# Design review: a nanobody against CRRSP14

A glutamate on a target helix, ringed by hydrogen bonds from the binder's CDR2, is the most distinctive residue of this site. The target is putative cysteine-rich repeat secretory protein 14 (CRRSP14) of Arabidopsis thaliana, and the binder is a nanobody. All structures and binding effects here are computed, not measured.

Target sequence: LNMNNPYLYHKCSANQGEYKLGSLYKKSLDSGIQQLSKDNEVFRGGFVYMDHTDPNGTLRVYITFQCRGDIYGSHCRSCFATARAELFKRCPRDKAAIIWYDQCFLEFSSISTGGKINYDDNICIDTARARPNAKTHTGDDSVLEFLRLFENLTNIAVTKRNNFVKDVEKPALYAAGEKRFGNKKIYVMVQCTHDLTPRACVECVNHNVRQFQDCYEDKPVGLKKGARVLGRSCNFRFERYPFVNAKTSPNYLKF

Starting nanobody: QVQLQESGGGLVQAGGSLRLSCTTSGFTFSSYAFSWFRQAPGEEREFVGAISWSGESTDYADSVKGRFTISRDNAKNTFYLQMNSLKTEDTAVYYCAADRSWYFMYESSRYDYWGQGTQVTVSS

Numbering runs sequentially along each chain, without an antibody scheme. The glutamate is target E151, and a second helical stretch, target R199 to R210, faces mostly CDR3. Each design is compared with its parent, the best design up to that point.

## CDR2 and the CDR3 aromatics around target E151

S57→T, applied to the starting nanobody, is predicted to yield a looser binder. Binder S57 hydrogen-bonds to target E151 through both backbone and side chain, and also to target N155. With threonine, no reliable binding geometry emerges. The hydroxyl survives, so the trouble may be branching next to the backbone. The parent stays.

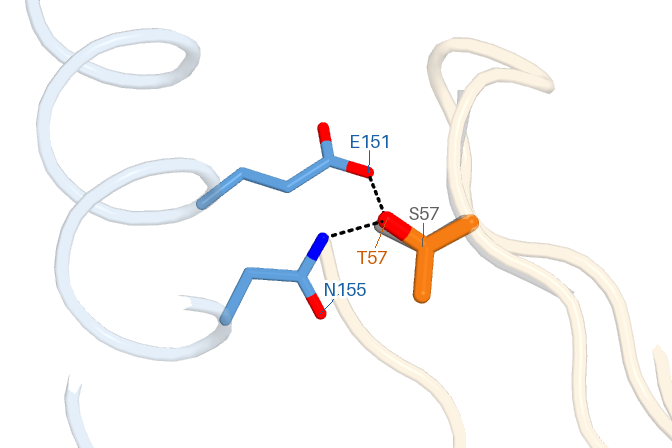
S57→T beside target E151 and N155, with the old side chain gray, the new one orange and target residues blue. The close-ups each come from a single predicted structure, whose polar contacts are dashed; only those that persist from model to model count as bonds in the text.

The computed binding outlook for W102→F is likely neutral. In CDR3, binder W102 rests against target L147, V209 and Q213. Phenylalanine keeps L147 and V209 and trades Q213 for target F150, E151 and N206. Elsewhere, binder R100 loses its salt bridge to target D214, and binder Y103 its backbone hydrogen bond to N206. Gains and losses may cancel, and the substitution is not kept.

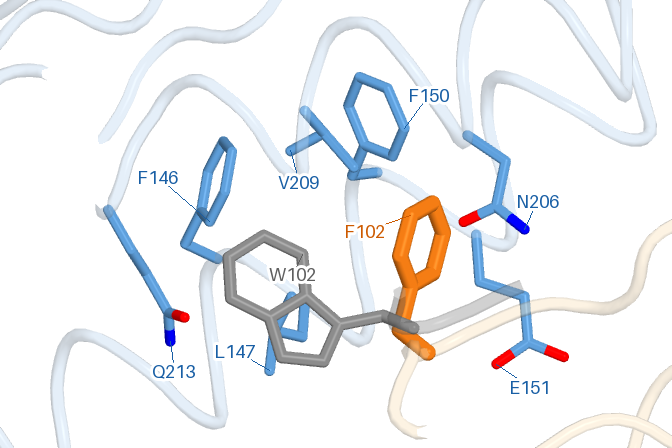
W102→F among target L147, F150, E151, N206, V209 and Q213.

Taken alone, the W102→Y variant is predicted to bind more tightly than the parent. Tyrosine retains the packing against target L147 and Q213, gives up V209 and adds a backbone hydrogen bond to Q213. Neighbouring binder Y103 shifts its contacts from target T154 and N155 to L147 and F150, hydrogen-bonding to the L147 backbone. Since phenylalanine brings no gain, a smaller ring alone seems insufficient, and the hydroxyl may suit this partly polar surface. This design becomes the parent.

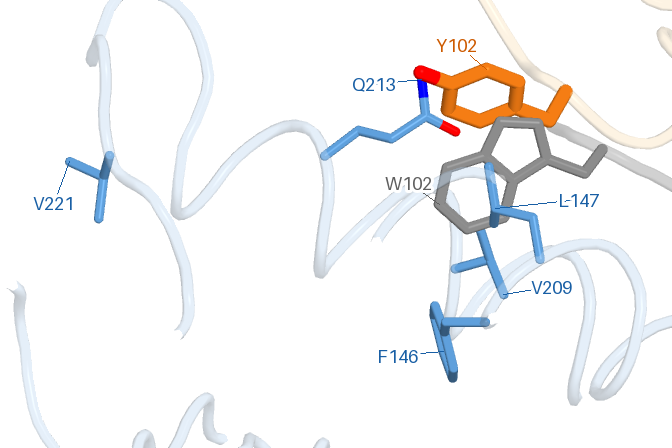
W102→Y with target F146, L147, V209, Q213 and V221.

The short version for Y103→T/Y106→L: much worse predicted binding. In the parent's CDR3, Y103 spans both helices, touching target L147, F150, E151, N206 and V209, while binder Y106 lies against target R199, V202 and E203. The variant cannot be placed with confidence. Smaller side chains probably cover these surfaces poorly, though the two effects cannot be separated. Both tyrosines stay.

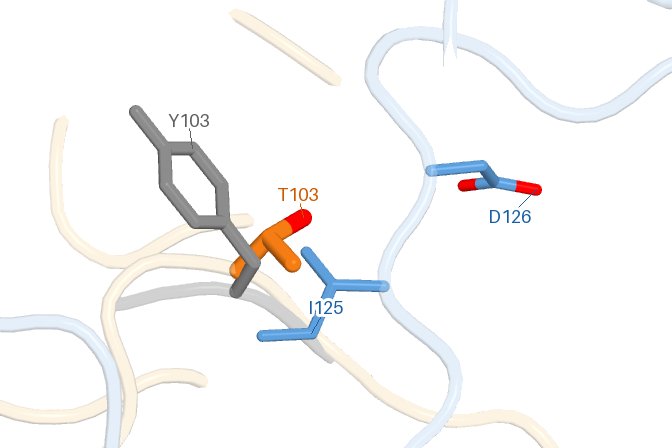
Y103→T near target I125 and D126, with the old binder laid onto the new pose.

## CDR1, CDR2 and the edges of the site

S54→P is expected to yield a far looser binder. Binder S54 belongs to the CDR2 network around target E151, and the proline design has no dependable pose. Proline removes the hydrogen-bonding hydroxyl and restricts the backbone, either of which could disrupt the loop's fit. Serine is retained.

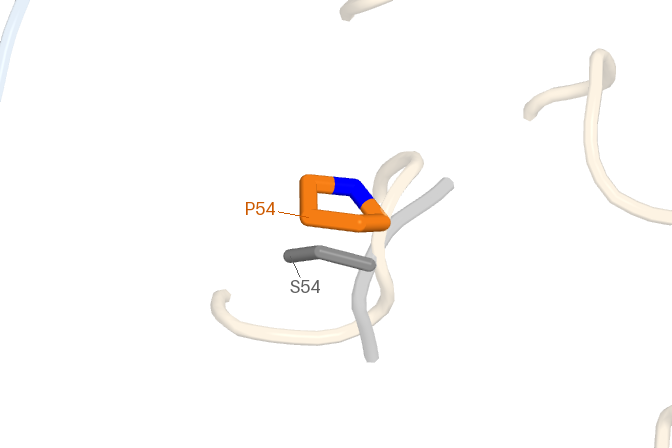
S54→P, with the old binder laid onto the new pose and no target residue close enough to draw.

For D59→T, the predicted binding outlook is strongly negative. Binder D59, at the end of CDR2, forms a salt bridge with target R199. Uncharged threonine cannot replace that pairing, which may explain why the complex becomes uncertain. The parent stands.

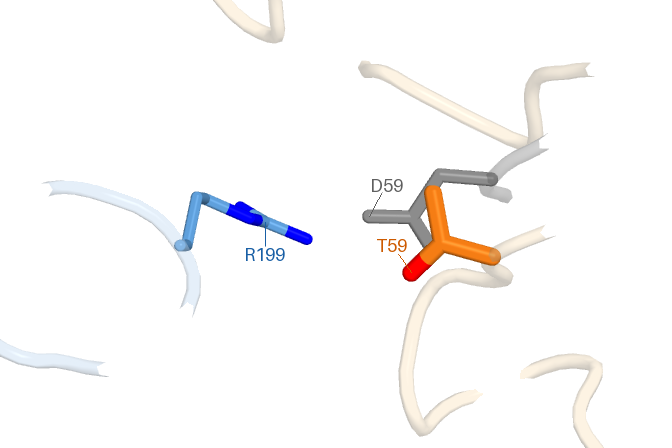
D59→T beside target R199.

The S31→F/R110→M variant is expected to bind far less tightly than the parent. Binder S31 in CDR1 has no consistent target contact, whereas R110 in CDR3 hydrogen-bonds to target Y119 and H207 and leans on Y119. The variant finds no settled position. Methionine cannot reproduce arginine's hydrogen bonds, but the added phenylalanine could also contribute. Neither substitution is carried forward.

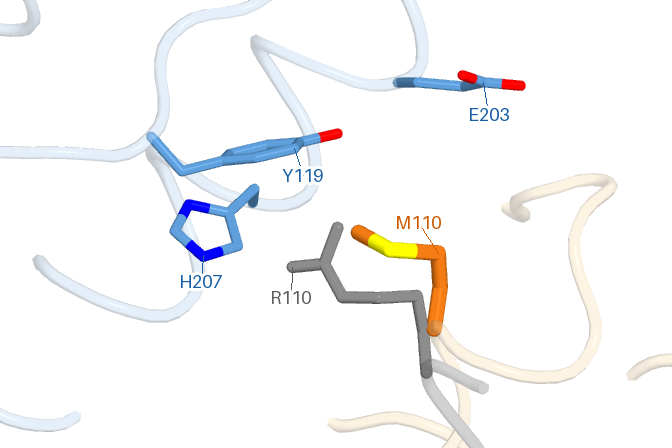
R110→M with target Y119, E203 and H207.

In short, S31→Y/S57→N gives much better predicted binding. Binder Y31 reaches target L144, giving CDR1 a hydrophobic contact that serine lacks. Binder N57 keeps a hydrogen bond to target E151, loses the backbone one, and packs against target N155 instead of E151. In CDR3, S101 gains a hydrogen bond to target N206, and binder Y102 exchanges target Q213 for F150 and E151. Wider coverage of the helix plausibly helps, but neither substitution can be credited alone. Both enter the parent.

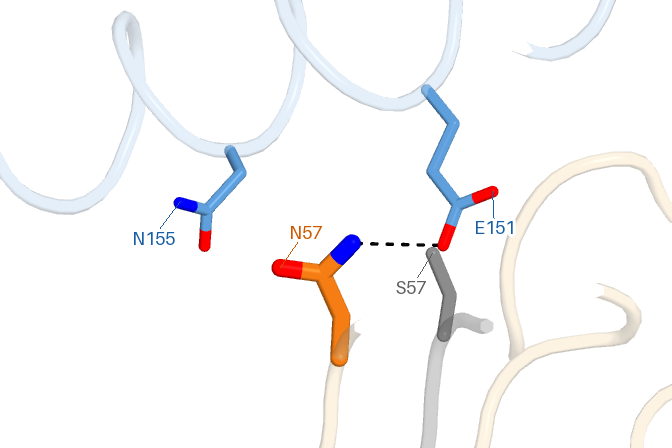
S57→N beside target E151 and N155.

## The surfaces around target E203 and R148

M105→I, applied to this parent, is predicted to loosen binding. In CDR3, M105 lies across target E203 and N206, while isoleucine touches only E203. Binder N57 and Y103 also lose contacts with target N155, although binder Y31 and R110 gain hydrogen bonds. A shorter, branched side chain seems to lack the necessary reach. The parent is unchanged.

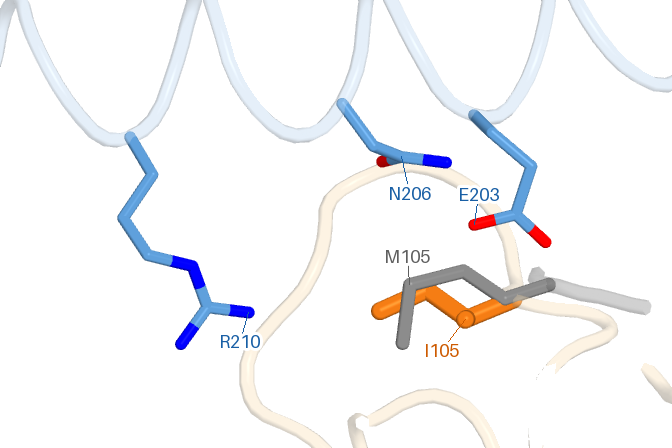
M105→I with target E203, N206 and R210.

The modelled binding outlook for E56→D is likely neutral. Binder E56 in CDR2 only grazes target E151, whereas aspartate forms a salt bridge with target R148. Meanwhile binder R100 approaches the like-charged target K135, and target L147 gains binder Y31 but loses binder Y102. These shifts may offset the new charge pair. Glutamate stays.

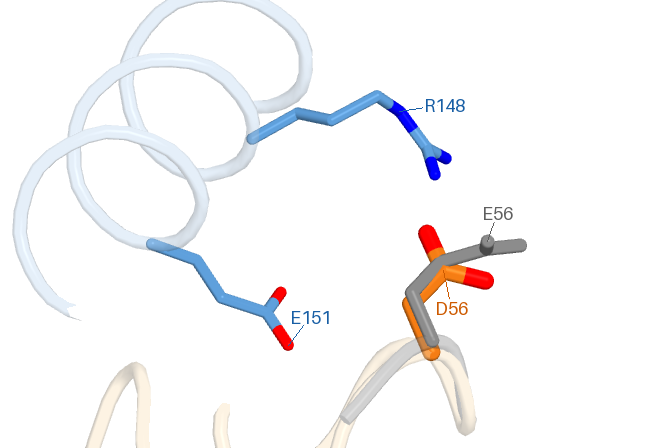
E56→D beside target R148 and E151.

On its own, the M105→W variant is predicted to bind far more tightly than the parent. Tryptophan preserves the contacts with target E203 and N206 and extends to target H207, which also gains a hydrogen bond from binder R110. Together with the isoleucine result, this suggests that the position rewards broad coverage of the helix. This design becomes the parent.

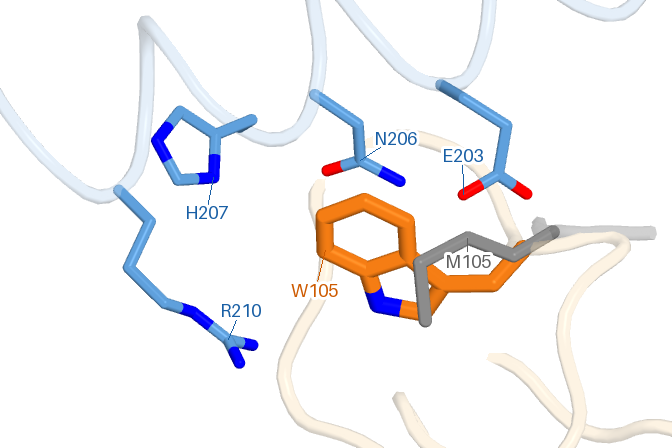
M105→W against target E203, N206, H207 and R210.

## Target R199 and the surface between the helices

The short version for Y106→E: far weaker predicted binding. Binder Y106 covers target R199, V202 and E203, and its backbone hydrogen-bonds to E203. The glutamate design has no trustworthy placement. Although glutamate could in principle pair with R199, it removes the ring and would bring negative charge near E203, both plausible costs. Tyrosine remains.

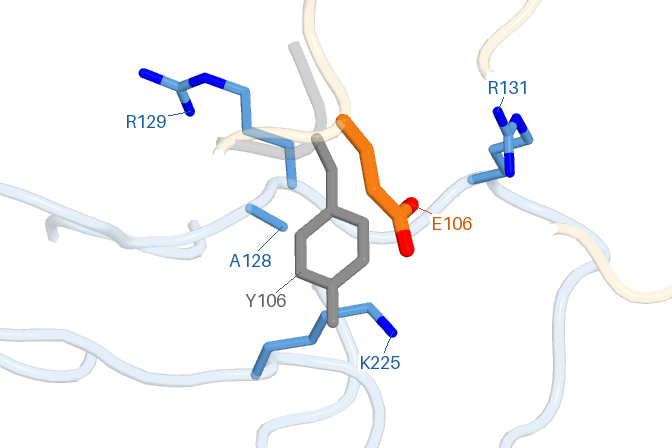
Y106→E near target A128, R129, R131 and K225, with the old binder laid onto the new pose.

D59→Q/E107→N is predicted to yield a far looser binder. Binder Q59 loses the salt bridge to target R199, and the adjacent framework Y60 loses its backbone hydrogen bond to that arginine. In CDR3, N107 keeps the backbone hydrogen bond to target E203, but neither it nor binder Y106 packs there any longer. The earlier threonine result points to the loss of D59, without clearing position 107. Neither substitution is kept.

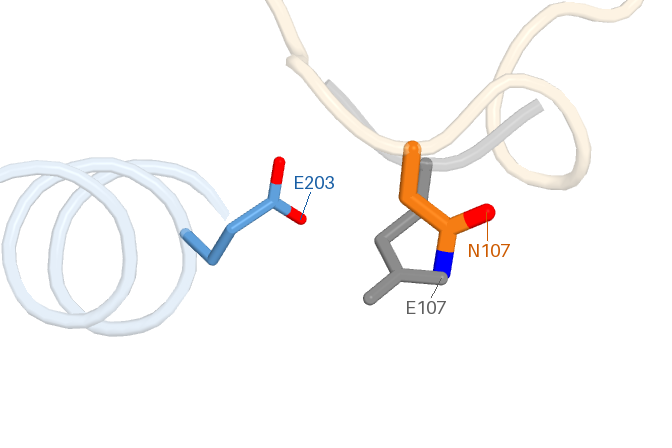
E107→N beside target E203.

For Y102→H/F104→N, the computed binding outlook is strongly negative. In this parent, Y102 nestles among target L147, F150, E151, T154, N206 and V209 and hydrogen-bonds to T154. Binder F104 contacts target N206 through its backbone. The variant gives no well-defined complex. Histidine may fill the space poorly, or the F104 ring may support the loop's shape, and this design cannot distinguish the two. The parent is retained.

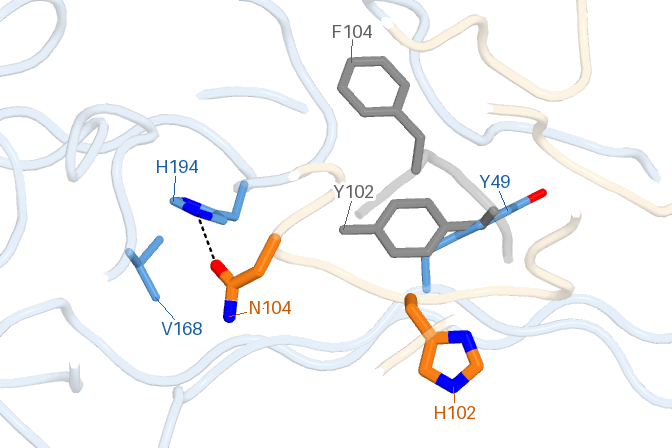
Y102→H/F104→N near target Y49, V168 and H194, with the old binder laid onto the new pose.

## The whole interface

The best design of the series is S31→Y/S57→N/W102→Y/M105→W. Its interface is modelled with confidence, and its predicted binding is far better than the starting nanobody's.

Final sequence: QVQLQESGGGLVQAGGSLRLSCTTSGFTFSYYAFSWFRQAPGEEREFVGAISWSGENTDYADSVKGRFTISRDNAKNTFYLQMNSLKTEDTAVYYCAADRSYYFWYESSRYDYWGQGTQVTVSS

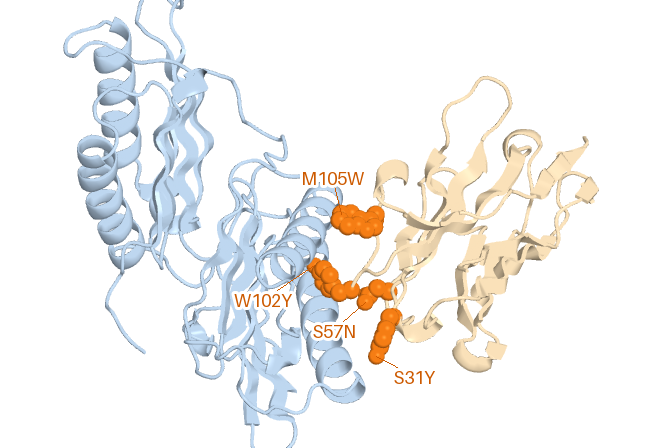
The final complex, with the target pale blue, the binder pale orange and side chains that differ from the start as orange spheres.

The predictions favor an aromatic CDR3 spread over both helices: tyrosine at binder 102 between target L147 and V209, tyrosines at 103 and 106, and tryptophan at 105 reaching target H207. Around target E151 they favor hydrogen-bonding side chains, including binder S54 and N57, the latter supported only in combination with binder Y31 against target L144. At the edges, they favor aspartate at binder 59 facing target R199 and, less certainly, arginine at binder 110.

The changes to avoid, by these predictions, are threonine at binder 57, isoleucine at 105, proline at 54, loss of the charge at 59, and small or charged replacements for the CDR3 aromatics.